Interviewer: The target is the bacterial ribonuclease VapC, with this sequence: MLVDTDVLIWYMRGNRNAFNAIEKKNNFHISVITYIELVQGMRNKMELNALRKSLRNWNVSIIYITEEISAKAMFYVEQHYLSQSIELADVFIGATAVAYGLPLLTGNEKHYKPLKDVRVTRFHP

The starting minibinder is: MNLTKEEAQRKFKELREKIMKVYESDDLSPEEKKELKSLYRELADHVAEYGNKLSEEDLSSFFRR

Predicted structure:
């Protein structure tokens, strides 16, 4: 399972559905994009350290951007360049899910519907 | 017994502070990992019952955004 950024934010906010979703997993994956987005939300070194410890506690595996992921992201952008705004983060996260054959757990399913090969598992907060 | 808005906000803040306190350790012991799971469960139960009395400012005070 590739877990989207919003699910982890909901978990940290105390959302019960996010807690239950994460607690059931022995491990899960995140994109390096999700890691970066979470870091950008930290206000100081104490929060950053807490984030790093949380990821270790969850046994998270980070998927970095490979040549295949980059090529898929370029394909998505070219397919949808006339659409409403496509977020760069969503394109890379979706490309990661497809390249690794992982379902994506997200509450932002409509952001990924244009990215046709992405298999979404819906998260409801 | 039903918490007031102010009591619900105070308990949320207290749970958040306890969680951050555990993360002050350089390494998490097995006991601290168990404590974190329990605290996050408590937080989730509290938000499930009293989330309607918590503002977006309260909820986002744990992480920006």
């Amino acid at each position: 399972m590739l877990v989207d950024t919003d699910v982890l934010i909901w978990y940290m906010r105390g959302n019960r559905n996010a807690f239950n979703a994460i607690e059931k997993k022995n491990n899960f994956h995140i994109s390096v994009i999700t890691y970066i987005e979470l870091v950008q939300g930290m206000r100081n070194k104490m929060e950053l350290n807490a984030l790093r410890k949380s990821l270790r506690n969850w046994n998270v595996s980070i998927i970095y951007i490979t040549e295949e992921i980059s090529a898929k992201a370029m394909f998505y952008v070219e397919q949808h360049y006339l659409s409403q705004s496509i977020e760069l983060a969503d394109v890379f996260i979706g490309a990661t899910a497809v390249a690794y054959g992982l379902p994506l757990l997200t509450g932002n399913e409509k952001h990924y519907k244009p990215l046709k090969d992405v298999r979404v598992t819906r998260f409801h907060p | 017994m039903n918490l007031t808005k102010e009591e619900a906000q105070r308990k949320f803040k207290e749970l958040r502070e306890k969680i951050m306190k555990v993360y002050e350790s350089d390494d998490l012991s097995p006991e601290e990992k168990k404590e974190l799971k329990s605290l996050y469960r408590e937080l989730a139960d509290h938000v499930a019952e009293y989330g309607n009395k918590l503002s977006e400012e309260d909820l986002s005070s744990f992480f920006r955004r």

All structures and outcomes here are a model's predictions, plausible but not verified by measurement.

What does R41W, in the binder's second helix, do?

Designer: Predicted affinity is far lower. The arginine rests against target F19, and with tryptophan the binder can no longer be placed reliably. A broad, rigid ring may not fit where a flexible chain does. The starting design remains the incumbent.

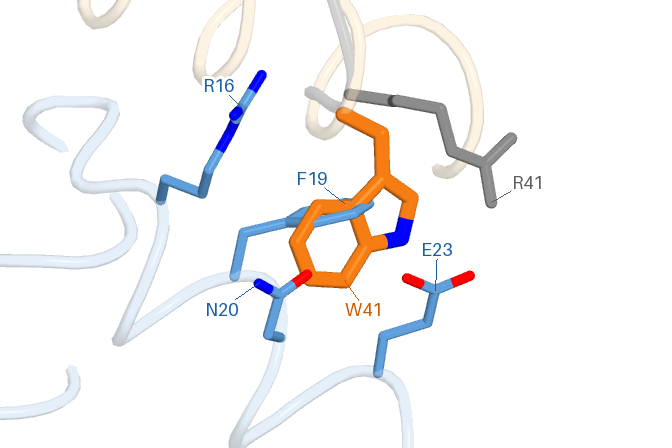
R41W is laid onto the earlier pose, with the old side chain gray, the new one orange, and target R16, F19, N20 and E23 blue. Here and below, any dashes link polar atoms that lie close in one sampled model; the text follows the consensus of the predictions, so the two can differ.

Interviewer: And R65K, at the binder's C-terminus?

Designer: Predicted affinity is about the same, so arginine stays. It lies against target Q40, whereas lysine finds no lasting partner, and binder A48 also loses contact with target R16. Those contacts seem to matter little at this stage.

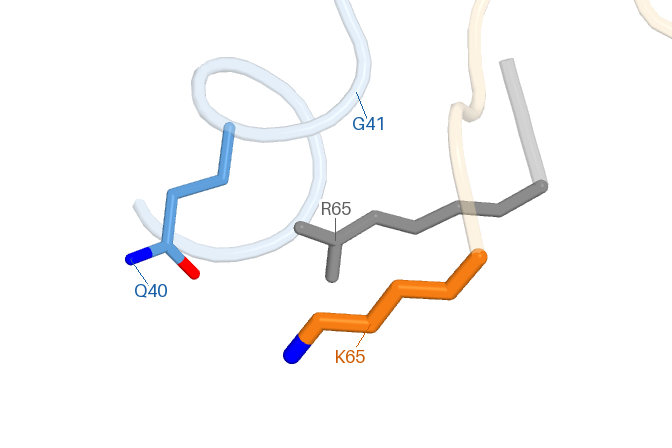
R65K is shown with target Q40 and G41.

Interviewer: What about R64G, next door in the tail?

Designer: Predicted affinity is higher, and this candidate becomes the incumbent. Arginine leans on target R43, which glycine only grazes. The backbones of binder L59 and S60 now hydrogen-bond to target R13, and binder F62 meets target I9. In exchange, binder M20, E56 and S61 lose their links to target E47, R13 and R43, respectively. Glycine may let the tail settle differently while removing a positive charge beside a target arginine.

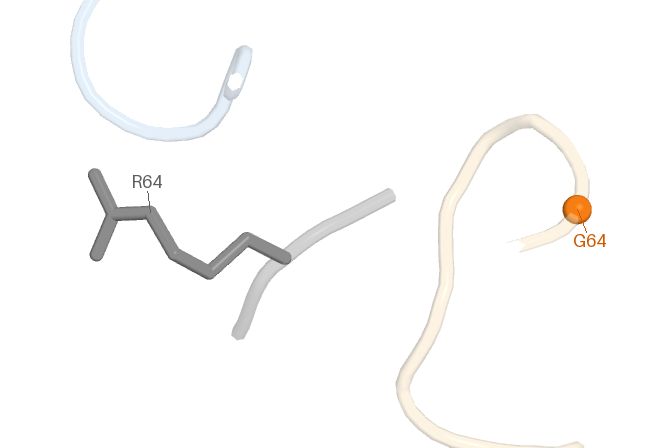
R64G is shown with the old binder laid onto the new pose.

Interviewer: How does R41K/L59Y, in the second and third helices, fare?

Designer: It gives higher predicted affinity, and both mutations are carried forward. Lysine keeps the contact with target F19. Tyrosine lies against target R13, replacing leucine's backbone hydrogen bond, and an aromatic ring generally suits arginine's flat, charged group. Binder E56 regains its salt bridge to that arginine, and binder M20 returns to target E47. Meanwhile binder R16, S60 and F62 lose their links to target M12, R13 and I9, respectively. Since the mutations arrive together, neither can take the credit alone.

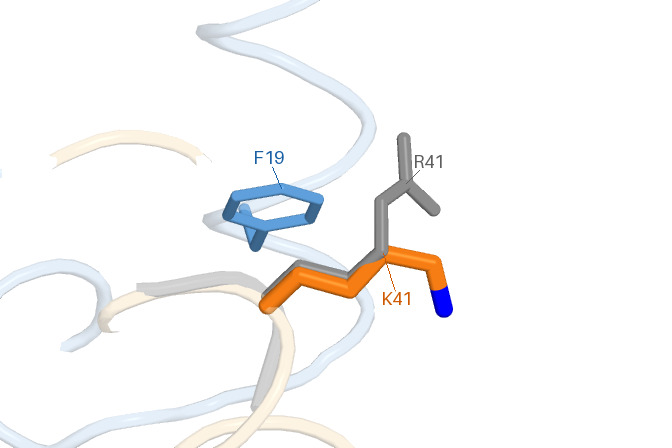
R41K is shown with target F19.

Interviewer: What happens with S61H, in the third helix?

Designer: Predicted affinity is essentially unchanged, and the incumbent stays. Serine only brushes target R43 and E47. Histidine sits against R43 and hydrogen-bonds to it through both backbone and side chain, while binder L28 reaches target N57. Polar contacts often just replace bonds to water, which may be why they bring no gain.

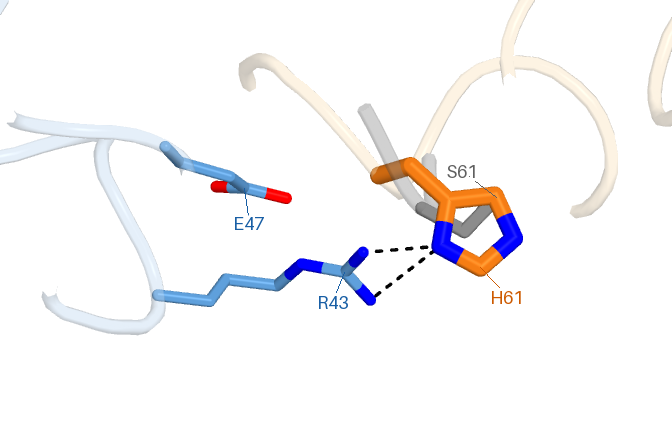
S61H is shown with target R43 and E47.

Interviewer: And L36F, in the second helix?

Designer: That candidate has far lower predicted affinity. Leucine makes only glancing contact with target N57, yet phenylalanine leaves the complex without a dependable arrangement. So faint a contact does not explain the loss, though the larger ring might crowd the interface or the binder's own helices.

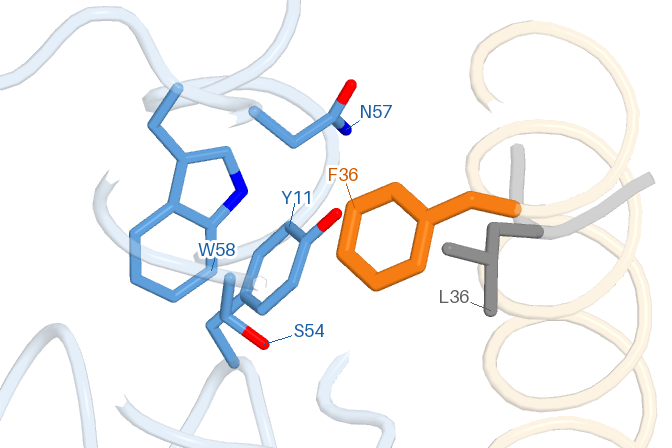
L36F is shown with target Y11, S54, N57 and W58.

Interviewer: What does S25D do in the loop after the first helix?

Designer: It lowers predicted affinity. Serine's backbone hydrogen-bonds to target K53, while aspartate holds no stable contact, although binder L28 gains one with target N57. A negative charge near lysine looks attractive, but the loop's shape may matter more here than its charge.

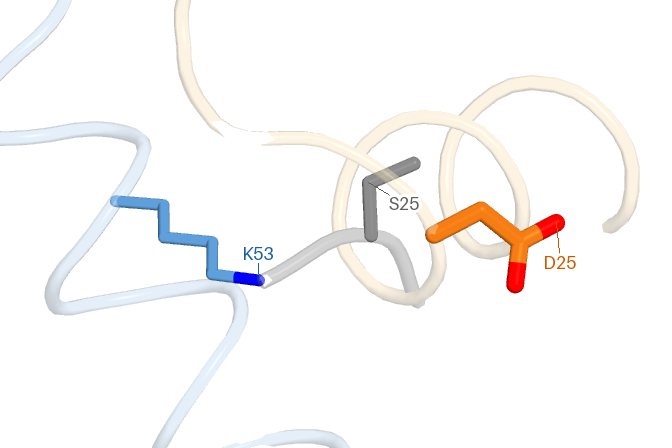
S25D is shown with target K53.

Interviewer: How about F63P, at the end of the third helix?

Designer: Predicted affinity is lower. In the incumbent, phenylalanine nestles among target M12, M42, E47, A50 and L51, a mostly hydrophobic patch. Proline has no lasting hold there, and binder F62 meeting target M12 does not make up for it. Proline probably lacks the reach and may also distort the helix end.

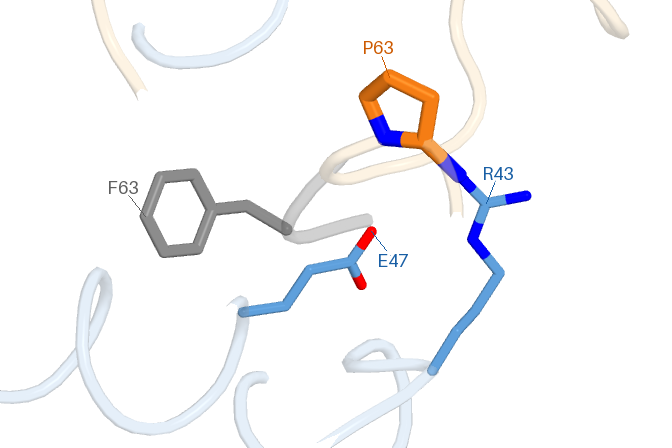
F63P is shown with target R43 and E47, the old binder laid onto the new pose.

Interviewer: What comes of M20F/R65E, in the first helix and the tail?

Designer: Much lower predicted affinity. Phenylalanine keeps methionine's contacts with target M46 and A50 but loses E47. In this incumbent, binder R65 lies against target I9 and E37, forms a salt bridge and a hydrogen bond with E37, and bonds through its backbone to target R13. Glutamate keeps none of this, though binder L28 picks up target N57. Repulsion from target E37 is plausible, but the two mutations' effects cannot be separated.

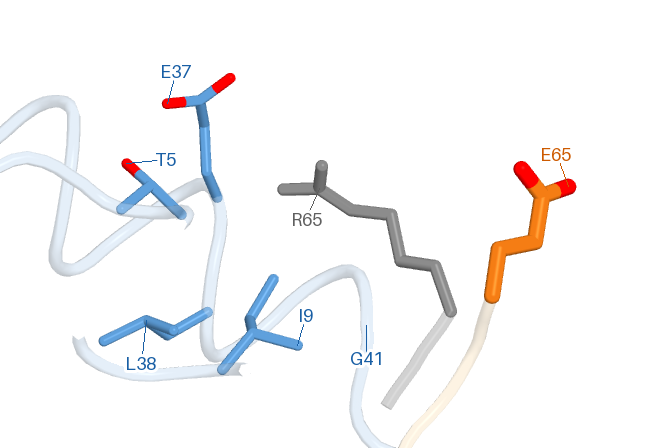
R65E is shown with target T5, I9, E37, L38 and G41.

Interviewer: And D45Y, in the second helix?

Designer: Predicted affinity falls far below the incumbent's. Aspartate forms a salt bridge with target R16, and with tyrosine the model finds no convincing way to seat the binder. That suggests the charge pair helps position the helix, although tyrosine's bulk could also be at fault.

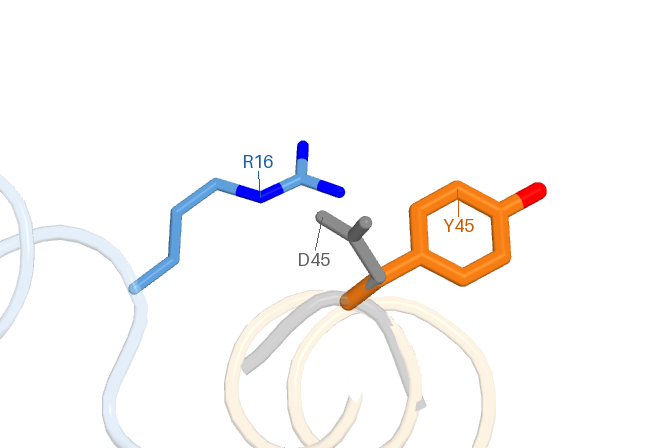
D45Y is laid onto the earlier pose beside target R16.

Interviewer: What about L15I, in the first helix?

Designer: There is no real change in predicted affinity, so leucine is kept. Neither residue has a steady contact with the target, and the binder appears to tolerate this exchange of similar hydrophobic side chains.

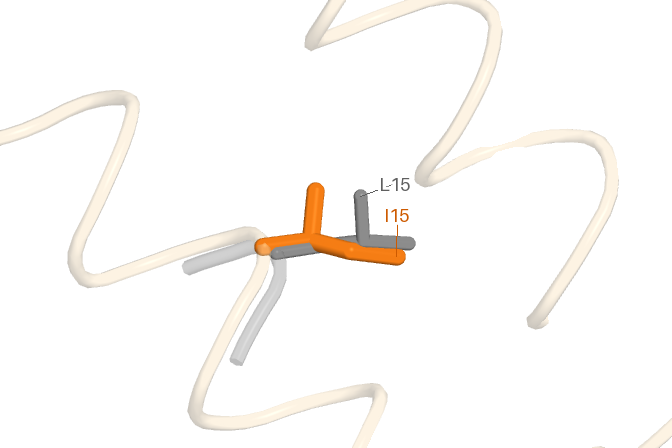
L15I is shown with no target residue near enough to draw.

Interviewer: How does Y59I, in the third helix, compare?

Designer: Its predicted affinity is lower. Isoleucine still touches target R13, but binder E56 loses its salt bridge to that residue, and binder M20 parts from target E47. Both contacts were also missing just before tyrosine replaced leucine, so the ring may help hold the target arginine in a useful position.

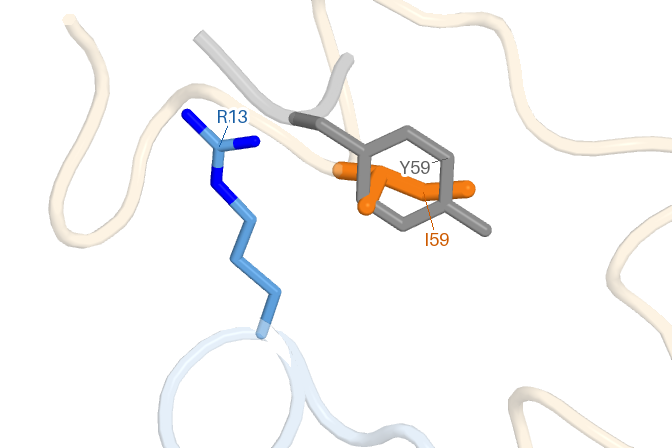
Y59I is shown with target R13.

Interviewer: And V47I/S61F, in the second and third helices?

Designer: Together they make predicted affinity far lower. Valine sits against target G14, and serine skims target R43 and E47; after the mutations, the binder's placement is uncertain. Glycine allows a close approach, perhaps leaving no room for isoleucine. Histidine is tolerated at binder position 61, so a ring there is not harmful in itself, but phenylalanine lacks its polar atoms. Either mutation, or both, could be responsible.

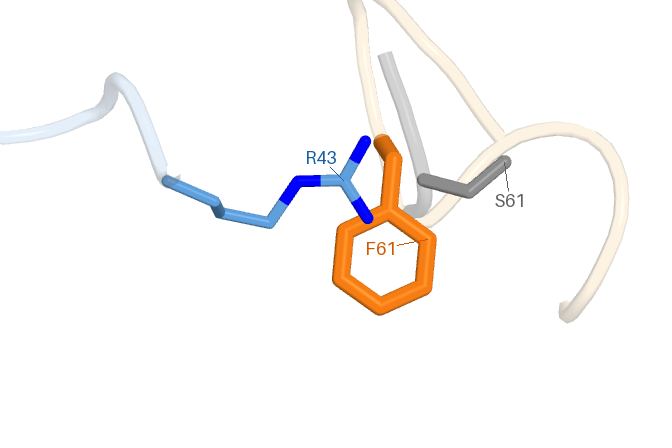
S61F is shown with target R43.

Interviewer: Back at the end of the third helix, what does F63L do?

Designer: Predicted affinity stays about level, and the incumbent keeps phenylalanine. Leucine retains target M12 but gives up M42, E47, A50 and L51, while binder F62 comes into contact with target M12 and A50. A smaller hydrophobic residue and its aromatic neighbour seem able to share the job.

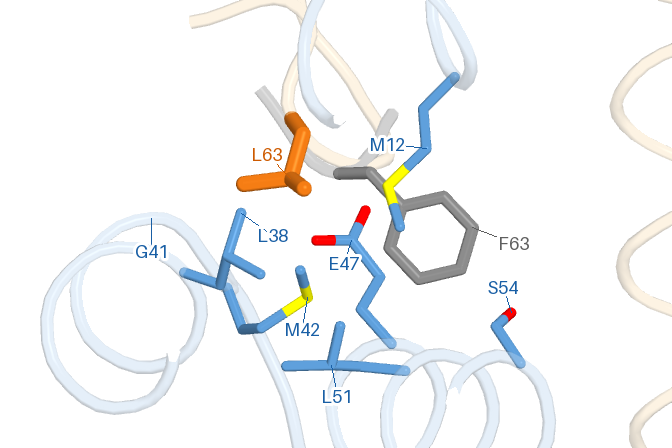
F63L is shown with target M12, L38, G41, M42, E47, L51 and S54.

Interviewer: And F63R at the same position?

Designer: Here predicted affinity is lower. Arginine leaves phenylalanine's patch and only skirts target I9, R13 and G41. Binder F62 again meets target M12 but, as with proline, does not gain A50. Burying a charge among methionines is costly, which probably keeps arginine out.

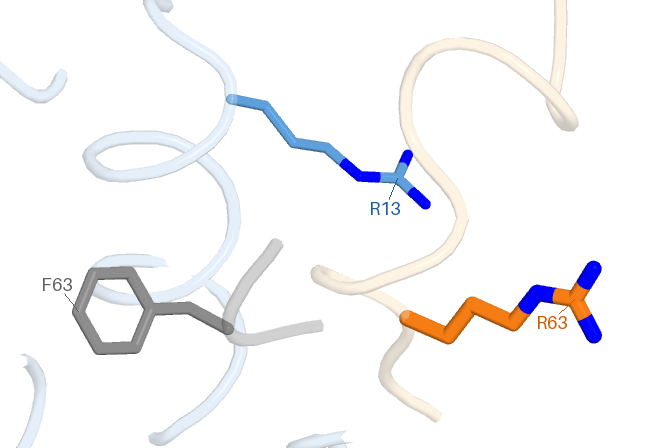
F63R is shown with target R13, the old binder laid onto the new pose.

Interviewer: What happens with Y40S, in the second helix?

Designer: The candidate comes out lower in predicted affinity. Tyrosine lies against target Y11 and F19, whereas serine keeps only F19, and the binder shifts on the target. A small polar side chain is probably unable to span those aromatic residues and brace the helix.

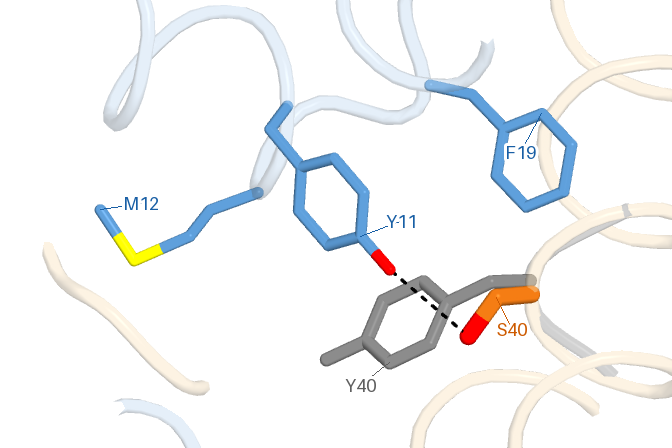
Y40S is shown with target Y11, M12 and F19.

Interviewer: And Y40W?

Designer: Predicted affinity is far higher, making this the new incumbent. Tryptophan keeps target Y11 and F19 and also reaches M12, although binder Y23 no longer packs against target S54. The larger ring system probably covers this hydrophobic surface more fully, which fits the progression from serine through tyrosine to tryptophan.

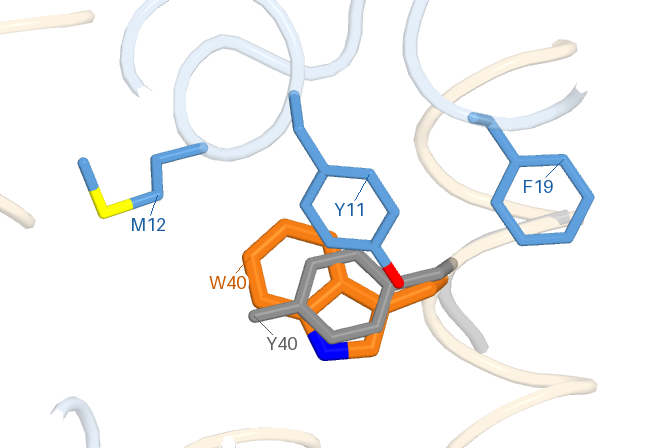
Y40W is shown with target Y11, M12 and F19.

Interviewer: Which design is best overall?

Designer: The one carrying Y40W/R41K/L59Y/R64G, with far higher predicted affinity than the start and a confidently modelled interface. Its sequence is: MNLTKEEAQRKFKELREKIMKVYESDDLSPEEKKELKSLWKELADHVAEYGNKLSEEDYSSFFGR

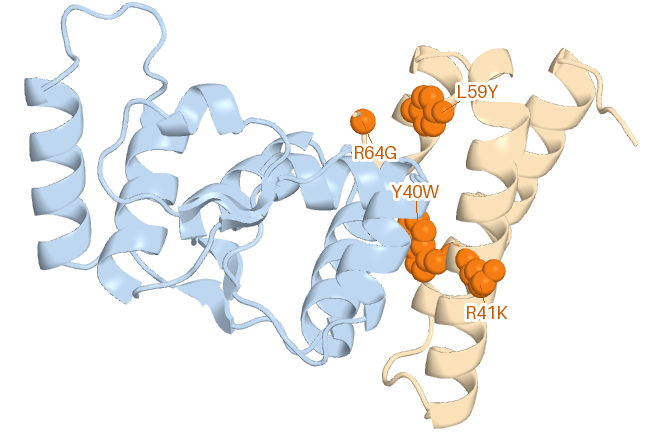
The whole final complex is shown with the target pale blue, the binder pale orange, and the side chains that differ from the start as orange spheres.

Interviewer: What does this target want from a binder?

Designer: The predictions favor hydrophobic anchors flanked by partners for the target's arginines. Binder position 40 does best with a large aromatic residue across target Y11, M12 and F19. Position 63 needs a hydrophobic one, phenylalanine or leucine, near target M12. Binder D45 supplies a negative charge for target R16, while binder E56 and Y59 offer target R13 a charge and a ring.

Around these, the predictions favor a flexible, positive side chain at binder position 41, serine at 25 with its backbone bonded to target K53, and glycine at 64. Binder M20 and Y23 cover the target helix around A50, and binder L43 and V47 fit against target G14, though no candidate isolates their contributions.

They argue against bulky rings at binder positions 36, 41 and 45, aspartate at 25, serine at 40, isoleucine at 59, and proline or arginine at 63, as well as the pairs M20F/R65E and V47I/S61F. Extra bulk seems to pay only where the target has a surface to receive it: tryptophan makes predicted affinity far higher at position 40 and far lower just one residue along.